# A minibinder against a phage tail assembly protein

The binder covered a largely helical surface of a phage tail assembly protein from Enterobacterales, where aromatic side chains lay beside charged ones.

Target sequence: MEQQFEEELTIELDEAVSTLNGKESWERITLREPNFAEVSDFYRESRKTNEHDAMAALISVISGVNLMAIKKLPIRKFREAQAYLLGFLNYFPSAGDGKTP

Starting binder, 82 residues: QSLSSLANATKADYKRMKARALSYLDKVIKLLDEIEAMGAGDGGLESKMRELLAAMHDYNTAEALLDAAMPNLLEREEAAAQ

Modelled complex:
Amino acid sequence: MEQQFEEELTIELDEAVSTLNGKESWERITLREPNFAEVSDFYRESRKTNEHDAMAALISVISGVNLMAIKKLPIRKFREAQAYLLGFLNYFPSAGDGKTP
Amino acid sequence: QSLSSLANATKADYKRMKARALSYLDKVIKLLDEIEAMGAGDGGLESKMRELLAAMHDYNTAEALLDAAMPNLLEREEAAAQ
Repeated sequence: MEQQFEEELTIELDEAVSTLNGKESWERITLREPNFAEVSDFYRESRKTNEHDAMAALISVISGVNLMAIKKLPIRKFREAQAYLLGFLNYFPSAGDGKTP
Repeated sequence: QSLSSLANATKADYKRMKARALSYLDKVIKLLDEIEAMGAGDGGLESKMRELLAAMHDYNTAEALLDAAMPNLLEREEAAAQ
């Protein structure tokens, strides 16, 4: 079996989360690797506010789900999204590997 | 700092760990500013990006240790309050 990394993560929600007015609703959150600008915005927002709110904003931007709906996620689902994105932020290139495959 | 040393963390220890985490975050922000100020040139950009990744790792590690220490600190404070 060949090794693959996960280019996209879909988190299914037990109950949909919605905007405050209820006009939009989501039953799942789909995430991908953040780009440099999104990472930059995350750390700047972390300094301005706090890491928890900054992560919620990052999840919102990447998933396209409204920020207030993201803040309604069950904590285990939020942490699942957070762990996936932090995997990219903690990436360590392999030693001696700078070659194209 | 091992997780076993965190079992005895005090409020003073937590405060020092939080200050360290914020210091790393300030370093991350400074490196982001420097990278944004660099042109599309070569030379120094890759080295600066490596510094950024190291600072990001230091910050994330410091935050993880704070998150691990908090439950033990609250338990000891409840016990001391009796």

Binder helix 2 ran along target F36, S40, Y43, R44 and R47. Helix 3 shared F36 and Y43 and also reached target E51, L89, N90 and F92. All structures and effects on binding described here were computed, not measured. Each trial altered the incumbent, the best design up to that point.

## 1. Positions 32, 60 and 63

L32D, N60S and E63P came out far behind the starting design in the prediction, and the variant could not be placed reliably. Binder L32 had rested against target F36 and S40, while N60 had hydrogen-bonded to target Y43 and N90. Burying a charge, shortening a polar side chain and putting proline in helix 3 could each have contributed.

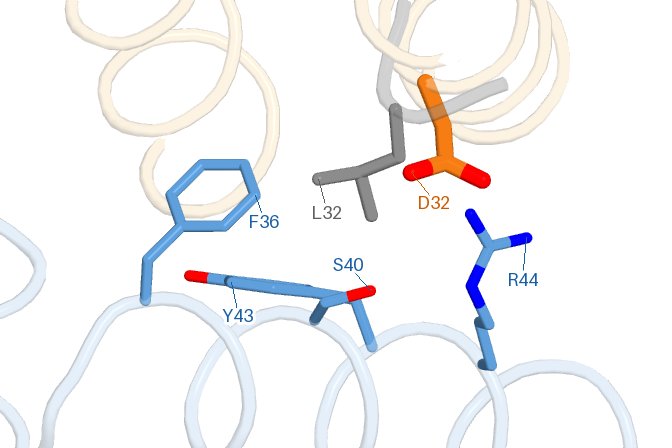
L32D overlaid on the earlier pose near target F36 and S40, with the old side chain gray, the new one orange and target residues blue. Here and below, any dashes link polar atoms that lie close in one sampled model; the description keeps to bonds found in a majority of the models.

## 2. Positions 34, 37 and 60

E34D, A37D and N60K left predicted affinity about level and were not kept. Binder positions 34 and 37 made no lasting contact before or after. K60 exchanged the asparagine's hydrogen bonds for a salt bridge to target E51, so one polar attachment may have compensated for another.

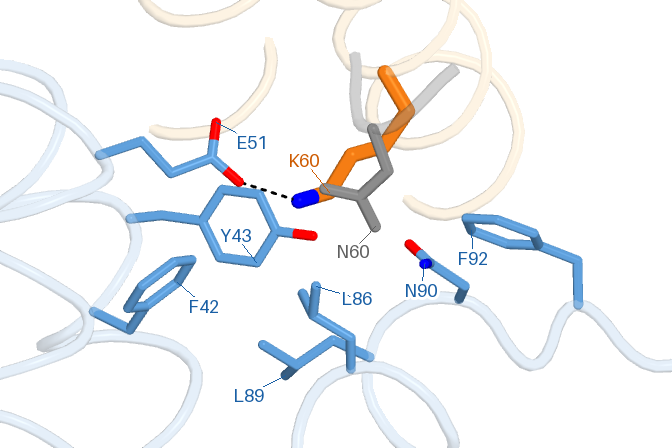
N60K among target Y43, E51, L89 and N90.

## 3. Positions 29, 35 and 59

With I29Q, I35V and Y59F, the modelled interaction got weaker and its geometry uncertain. Binder I29 had lain against target Y43, R44 and R47, whose ring and aliphatic stems probably suited glutamine less well. Y59F also removed the hydroxyl that had bonded to target E51.

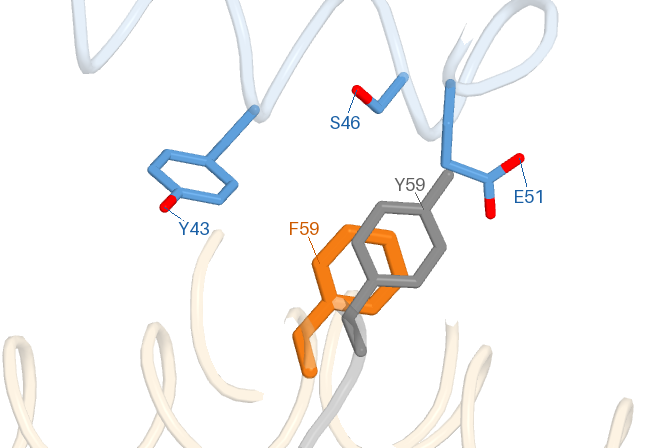
Y59F beside target Y43, S46 and E51.

## 4. Positions 26, 36 and 57

D26R, E36W and H57F were strongly disfavored by the calculation, which found no dependable binding mode. Binder D26 and E36 had formed salt bridges with target R47 and R44, respectively. Removing both acids and adding a positive charge near those arginines was the likely cost.

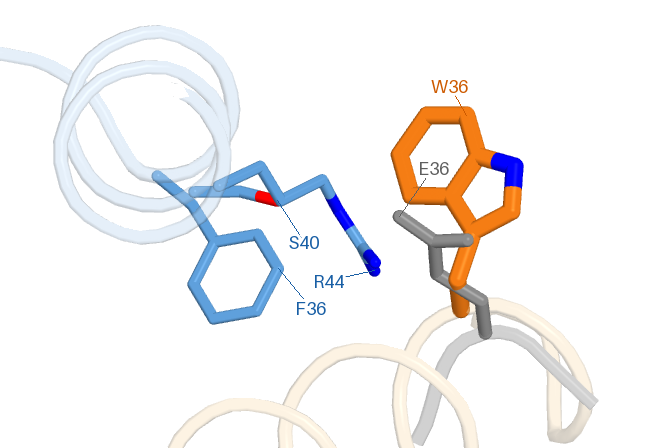
E36W superimposed on the earlier pose, with target F36, S40 and R44.

## 5. Positions 6, 54 and 57

L6V, A54P and H57R came out ahead in the prediction, giving a new incumbent. Binder R57 leaned on target F92 as histidine had, and binder M56 gained a contact with the same ring. Positions 6 and 54 made no steady contact. Proline usually strains a helix and might have shifted helix 3, but no single change could be credited.

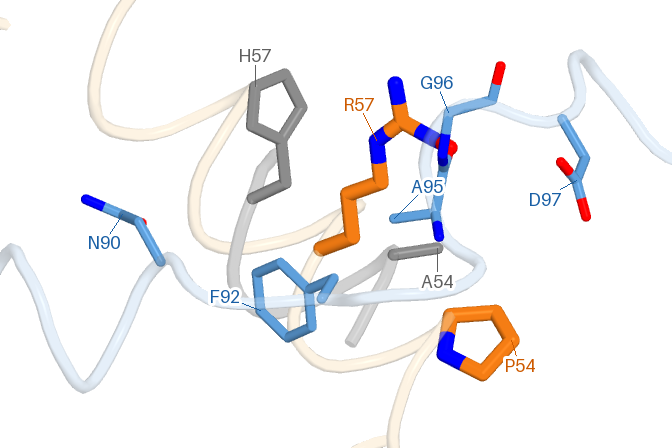
H57R and A54P, with target N90, F92 and D97.

## 6. Positions 32, 53 and 60

After L32M, L53W and N60T, predicted affinity decreased sharply and the binder's placement became doubtful. Its two leucines had met target F36 and S40 (L32) and F92 (L53). Flexible methionine or bulky tryptophan may have fitted poorly, and threonine may have fallen short of N60's hydrogen bonds to target Y43, N90 and the L89 backbone.

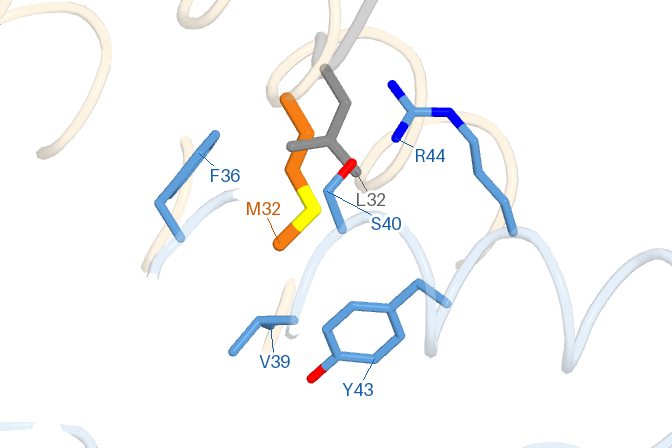
L32M near target F36, S40 and Y43.

## 7. Positions 25 and 33

L25K and D33L made the modelled interaction much weaker, leaving no trustworthy complex. Binder L25 had nestled among target Y43, S46 and R47, and D33 had paired with target R44. The changes apparently inverted the required pattern, putting a positive charge beside one arginine and taking an acid from the other.

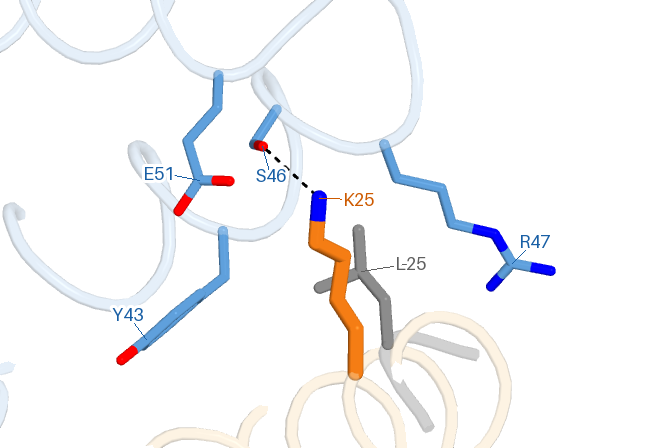
L25K with target Y43, S46 and R47.

## 8. Positions 36, 63 and 67

E36K, E63L and D67G fell far behind in the prediction. Binder K36 lost the salt bridge to target R44, L63 still touched target E51, and G67 gave up a glancing contact with target H52. Binder L22 also left target R47. Charge reversal beside R44 seemed the likeliest cause, although glycine could also have loosened helix 3.

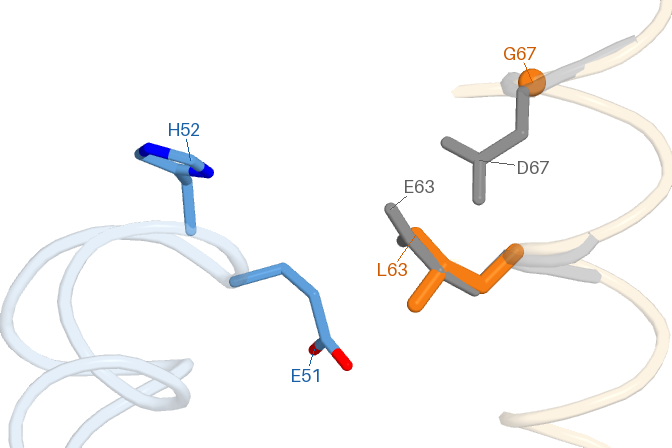
E63L and D67G opposite target E51 and H52.

## 9. Positions 22, 29 and 59

L22N, I29L and Y59F greatly decreased predicted affinity, and no clear arrangement emerged. Binder L22 had contacted target R47, and I29 had covered target Y43 and R44. Leucine preserved hydrophobicity at 29 but moved the side chain's branch point. That, the added polarity at 22 or the loss of Y59's bond to target E51 could have mattered.

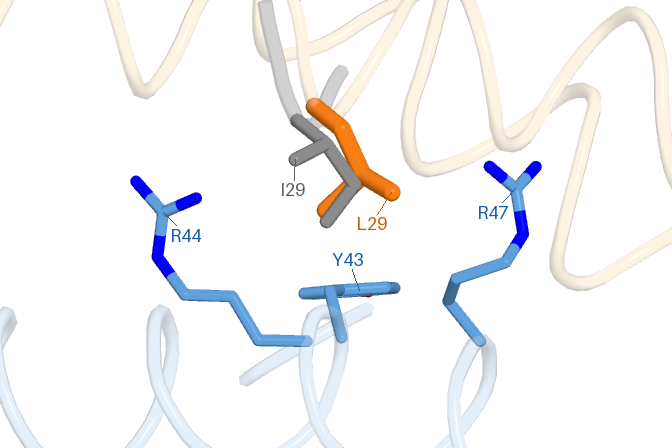
I29L facing target Y43, R44 and R47.

## 10. Positions 35, 57 and 59

I35D, R57A and Y59F were heavily disfavored by the calculation, with the binder's position unresolved. Alanine removed most of the side chain that had met target F92, while binder position 35 had no steady contact to lose. Every variant containing Y59F lost ground, hinting that the hydrogen bond to target E51 mattered, though the change was never tested alone.

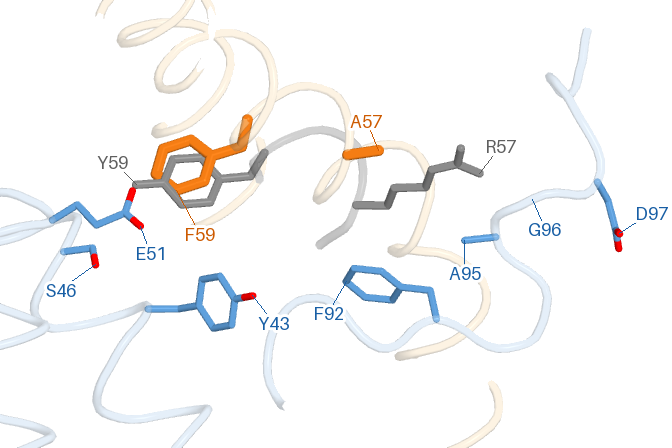
Y59F and R57A laid over the earlier pose, with target Y43, E51 and F92.

## 11. Positions 9 and 63

With A9V and E63Q, predicted affinity increased, and both were carried forward. Binder position 9 lay in a loop without steady target contact. E63 had sat against target E51, pressing two negative charges together. Glutamine kept the contact and a similar shape without the charge, plausibly relieving repulsion.

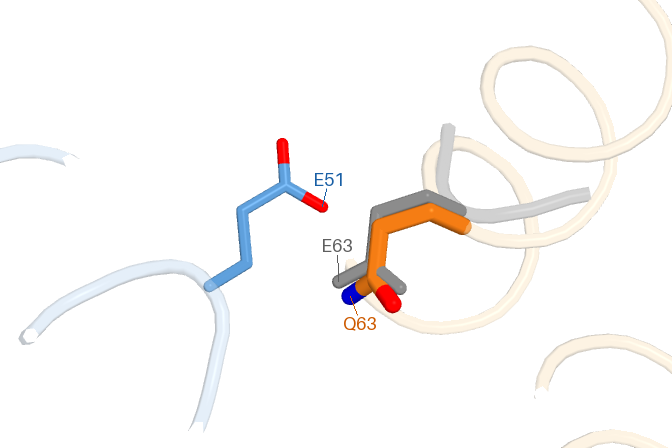
E63Q next to target E51.

## 12. Positions 35, 53 and 62

I35V, L53F and A62Q made the modelled interaction stronger and entered the incumbent. Binder L53 had only grazed target F92, whereas F53 settled against it, perhaps because an aromatic ring offered a broader face. Binder V35 gained contact with target F36, and position 62 stayed off the interface. Either new contact could have supplied the gain.

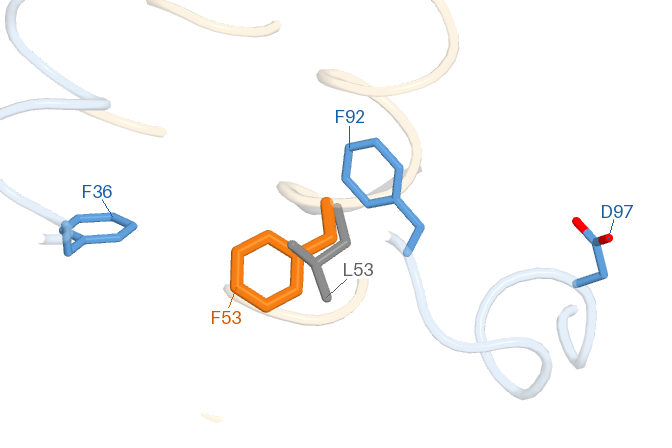
L53F with target F36, F92 and D97.

## 13. Positions 50, 53 and 56

R50Q, F53V and M56I came out behind in the prediction. Binder V53 and I56 retained their partners, target F92 for both and Y43 for I56, and position 50 still had none. However, binder I29 lost target Y43 and R44, suggesting that β-branched residues on helix 3 disturbed the seating of helix 2.

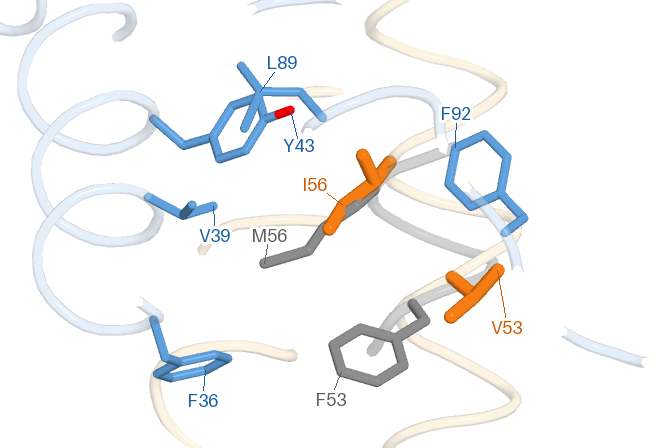
M56I and F53V amid target F36, Y43 and F92.

## 14. Positions 25 and 26

L25F and D26Q brought a steep decrease in predicted affinity and an unreliable structure. Both binder residues had engaged target R47, one by packing and one by a salt bridge. Phenylalanine may have crowded the niche beside target Y43 and S46, and neutral glutamine could not replace the charge pair.

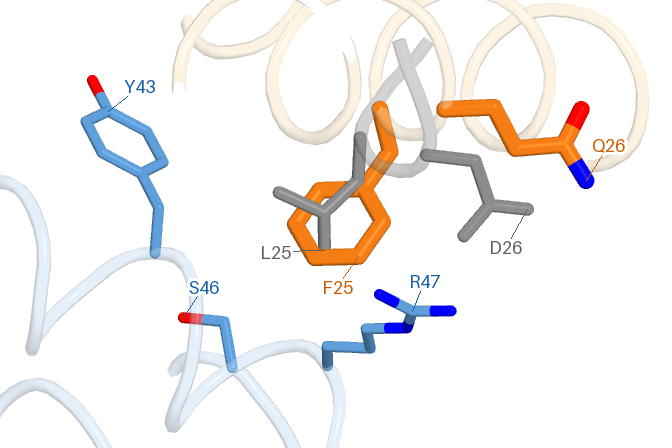
L25F and D26Q alongside target Y43, S46 and R47.

## 15. Positions 25, 32 and 53

Under L25Y, L32M and F53L, the modelled interaction got far weaker, with no settled orientation. A ring again replaced the leucine beside target Y43, methionine again replaced the leucine on target F36, and the aromatic partner of target F92 was gone. These losses suggested that shape mattered as well as hydrophobicity.

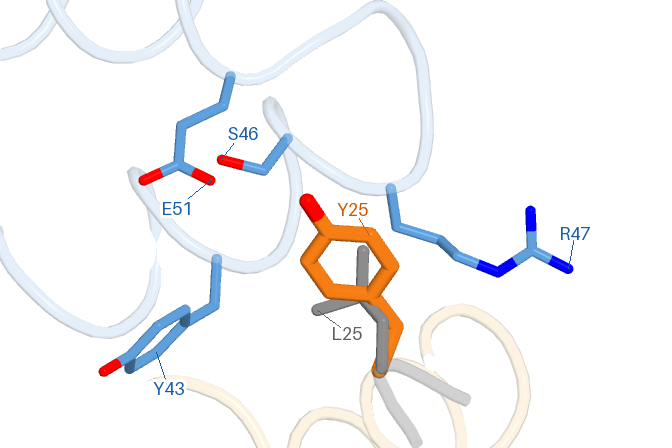
L25Y near target Y43, S46 and R47.

## 16. Positions 29, 35 and 53

I29M, V35E and F53L finished far behind in the prediction. Binder M29 kept target R44 but traded Y43 for R47, E35 only brushed target F36, and L53 still reached target F92. Poorer coverage of the target's aromatic rings, with an acid now beside one, offered a plausible explanation.

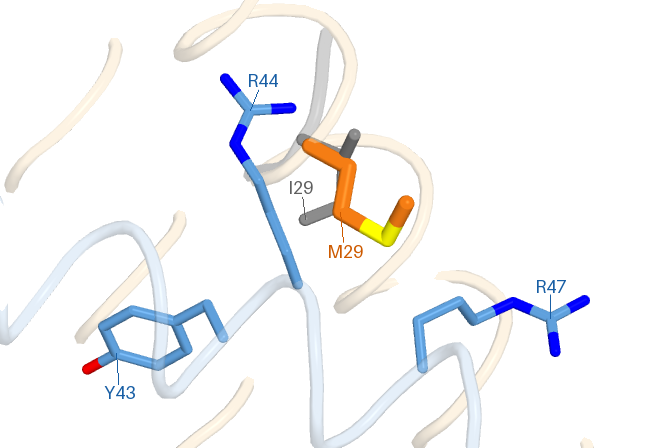
I29M beside target Y43, R44 and R47.

## 17. Positions 57 and 63

R57A and Q63F were disfavored by the calculation. Binder A57 still met target F92 and F63 still met target E51, so the contacts did not explain the decline. Alanine may have covered less surface, and phenylalanine offered the acid no hydrogen-bond donor.

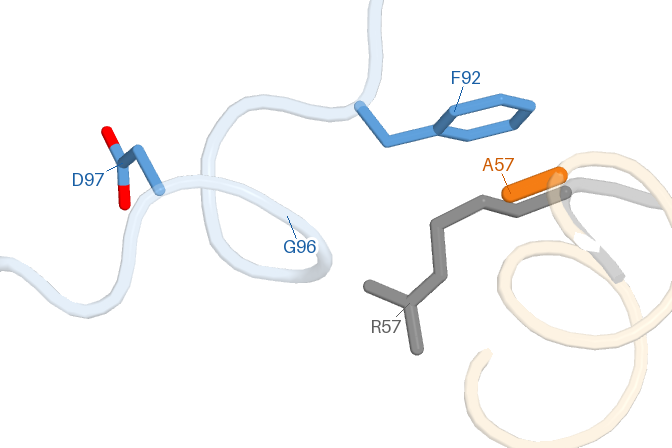
R57A with target F92, G96 and D97.

## 18. Positions 29, 56 and 57

With I29W, M56S and R57P, predicted affinity dropped greatly and the complex was poorly defined. Tryptophan may have been too large for the isoleucine's place against target Y43 and R44. Serine probably could not span target Y43 and F92 as methionine had, and a second proline risked distorting helix 3.

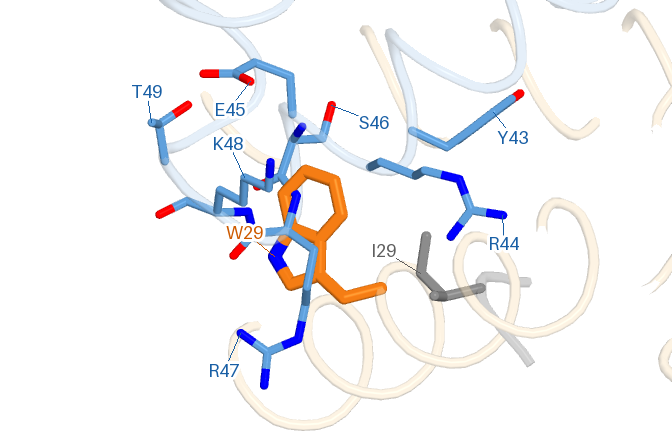
I29W mapped onto the earlier pose, near target Y43, R44 and R47.

## 19. Positions 53 and 63

F53I and Q63R weakened the modelled interaction, and the incumbent stood. Binder I53 stayed on target F92, though without a ring of its own. R63 touched target E51 as glutamine had but formed no salt bridge, so the opposite charge apparently brought little to offset other costs.

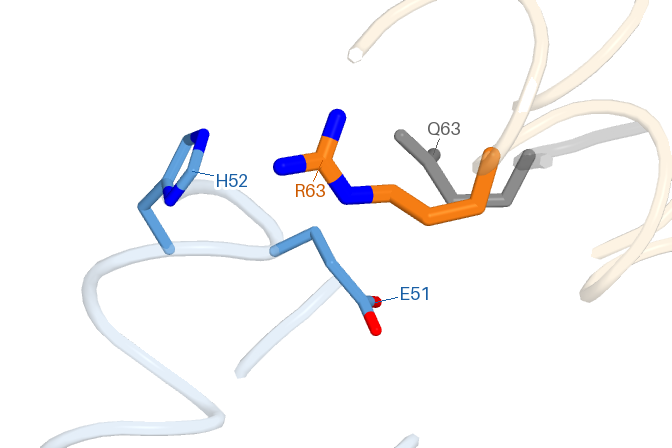
Q63R opposite target E51 and H52.

## The resulting design and the target's preferences

The best design came from trial 12 and stood far ahead of the start in the prediction, with a confidently modelled interface. It carried L6V, A9V, I35V, L53F, A54P, H57R, A62Q and E63Q.

Final binder: QSLSSVANVTKADYKRMKARALSYLDKVIKLLDEVEAMGAGDGGLESKMRELFPAMRDYNTQQALLDAAMPNLLEREEAAAQ

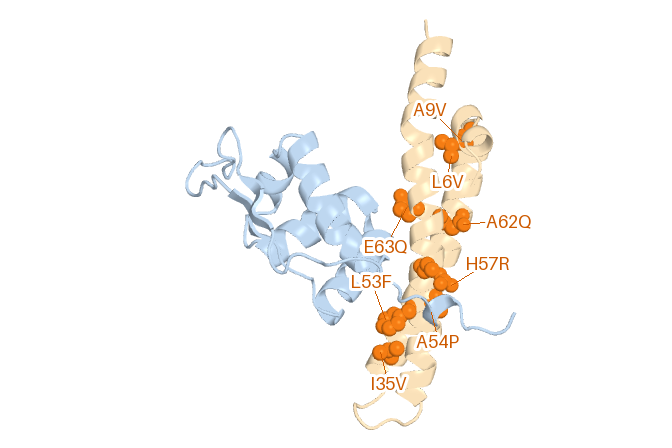
The final complex, with the target pale blue, the binder pale orange and side chains that differ from the start as orange spheres.

Because changes always came in groups, preferences at single positions remained inferences. On binder helix 2, the predictions favored aliphatic L22, L25, V28, I29, L32 and V35 along target F36, Y43 and the two arginines, edged by acids: D26 for target R47, and D33 and E36 for target R44.

On helix 3, the favored design placed M49 and L52 on target F36 and gathered aromatic F53 and long M56 and R57 around target F92. Binder Y59 and N60 supplied hydrogen bonds, and neutral, polar Q63 faced target E51.

The predictions went against variants that removed or reversed the three acids, put charges or rings at binder position 25, reshaped I29 or L32, gave up the F53 ring, or dropped the Y59 hydroxyl.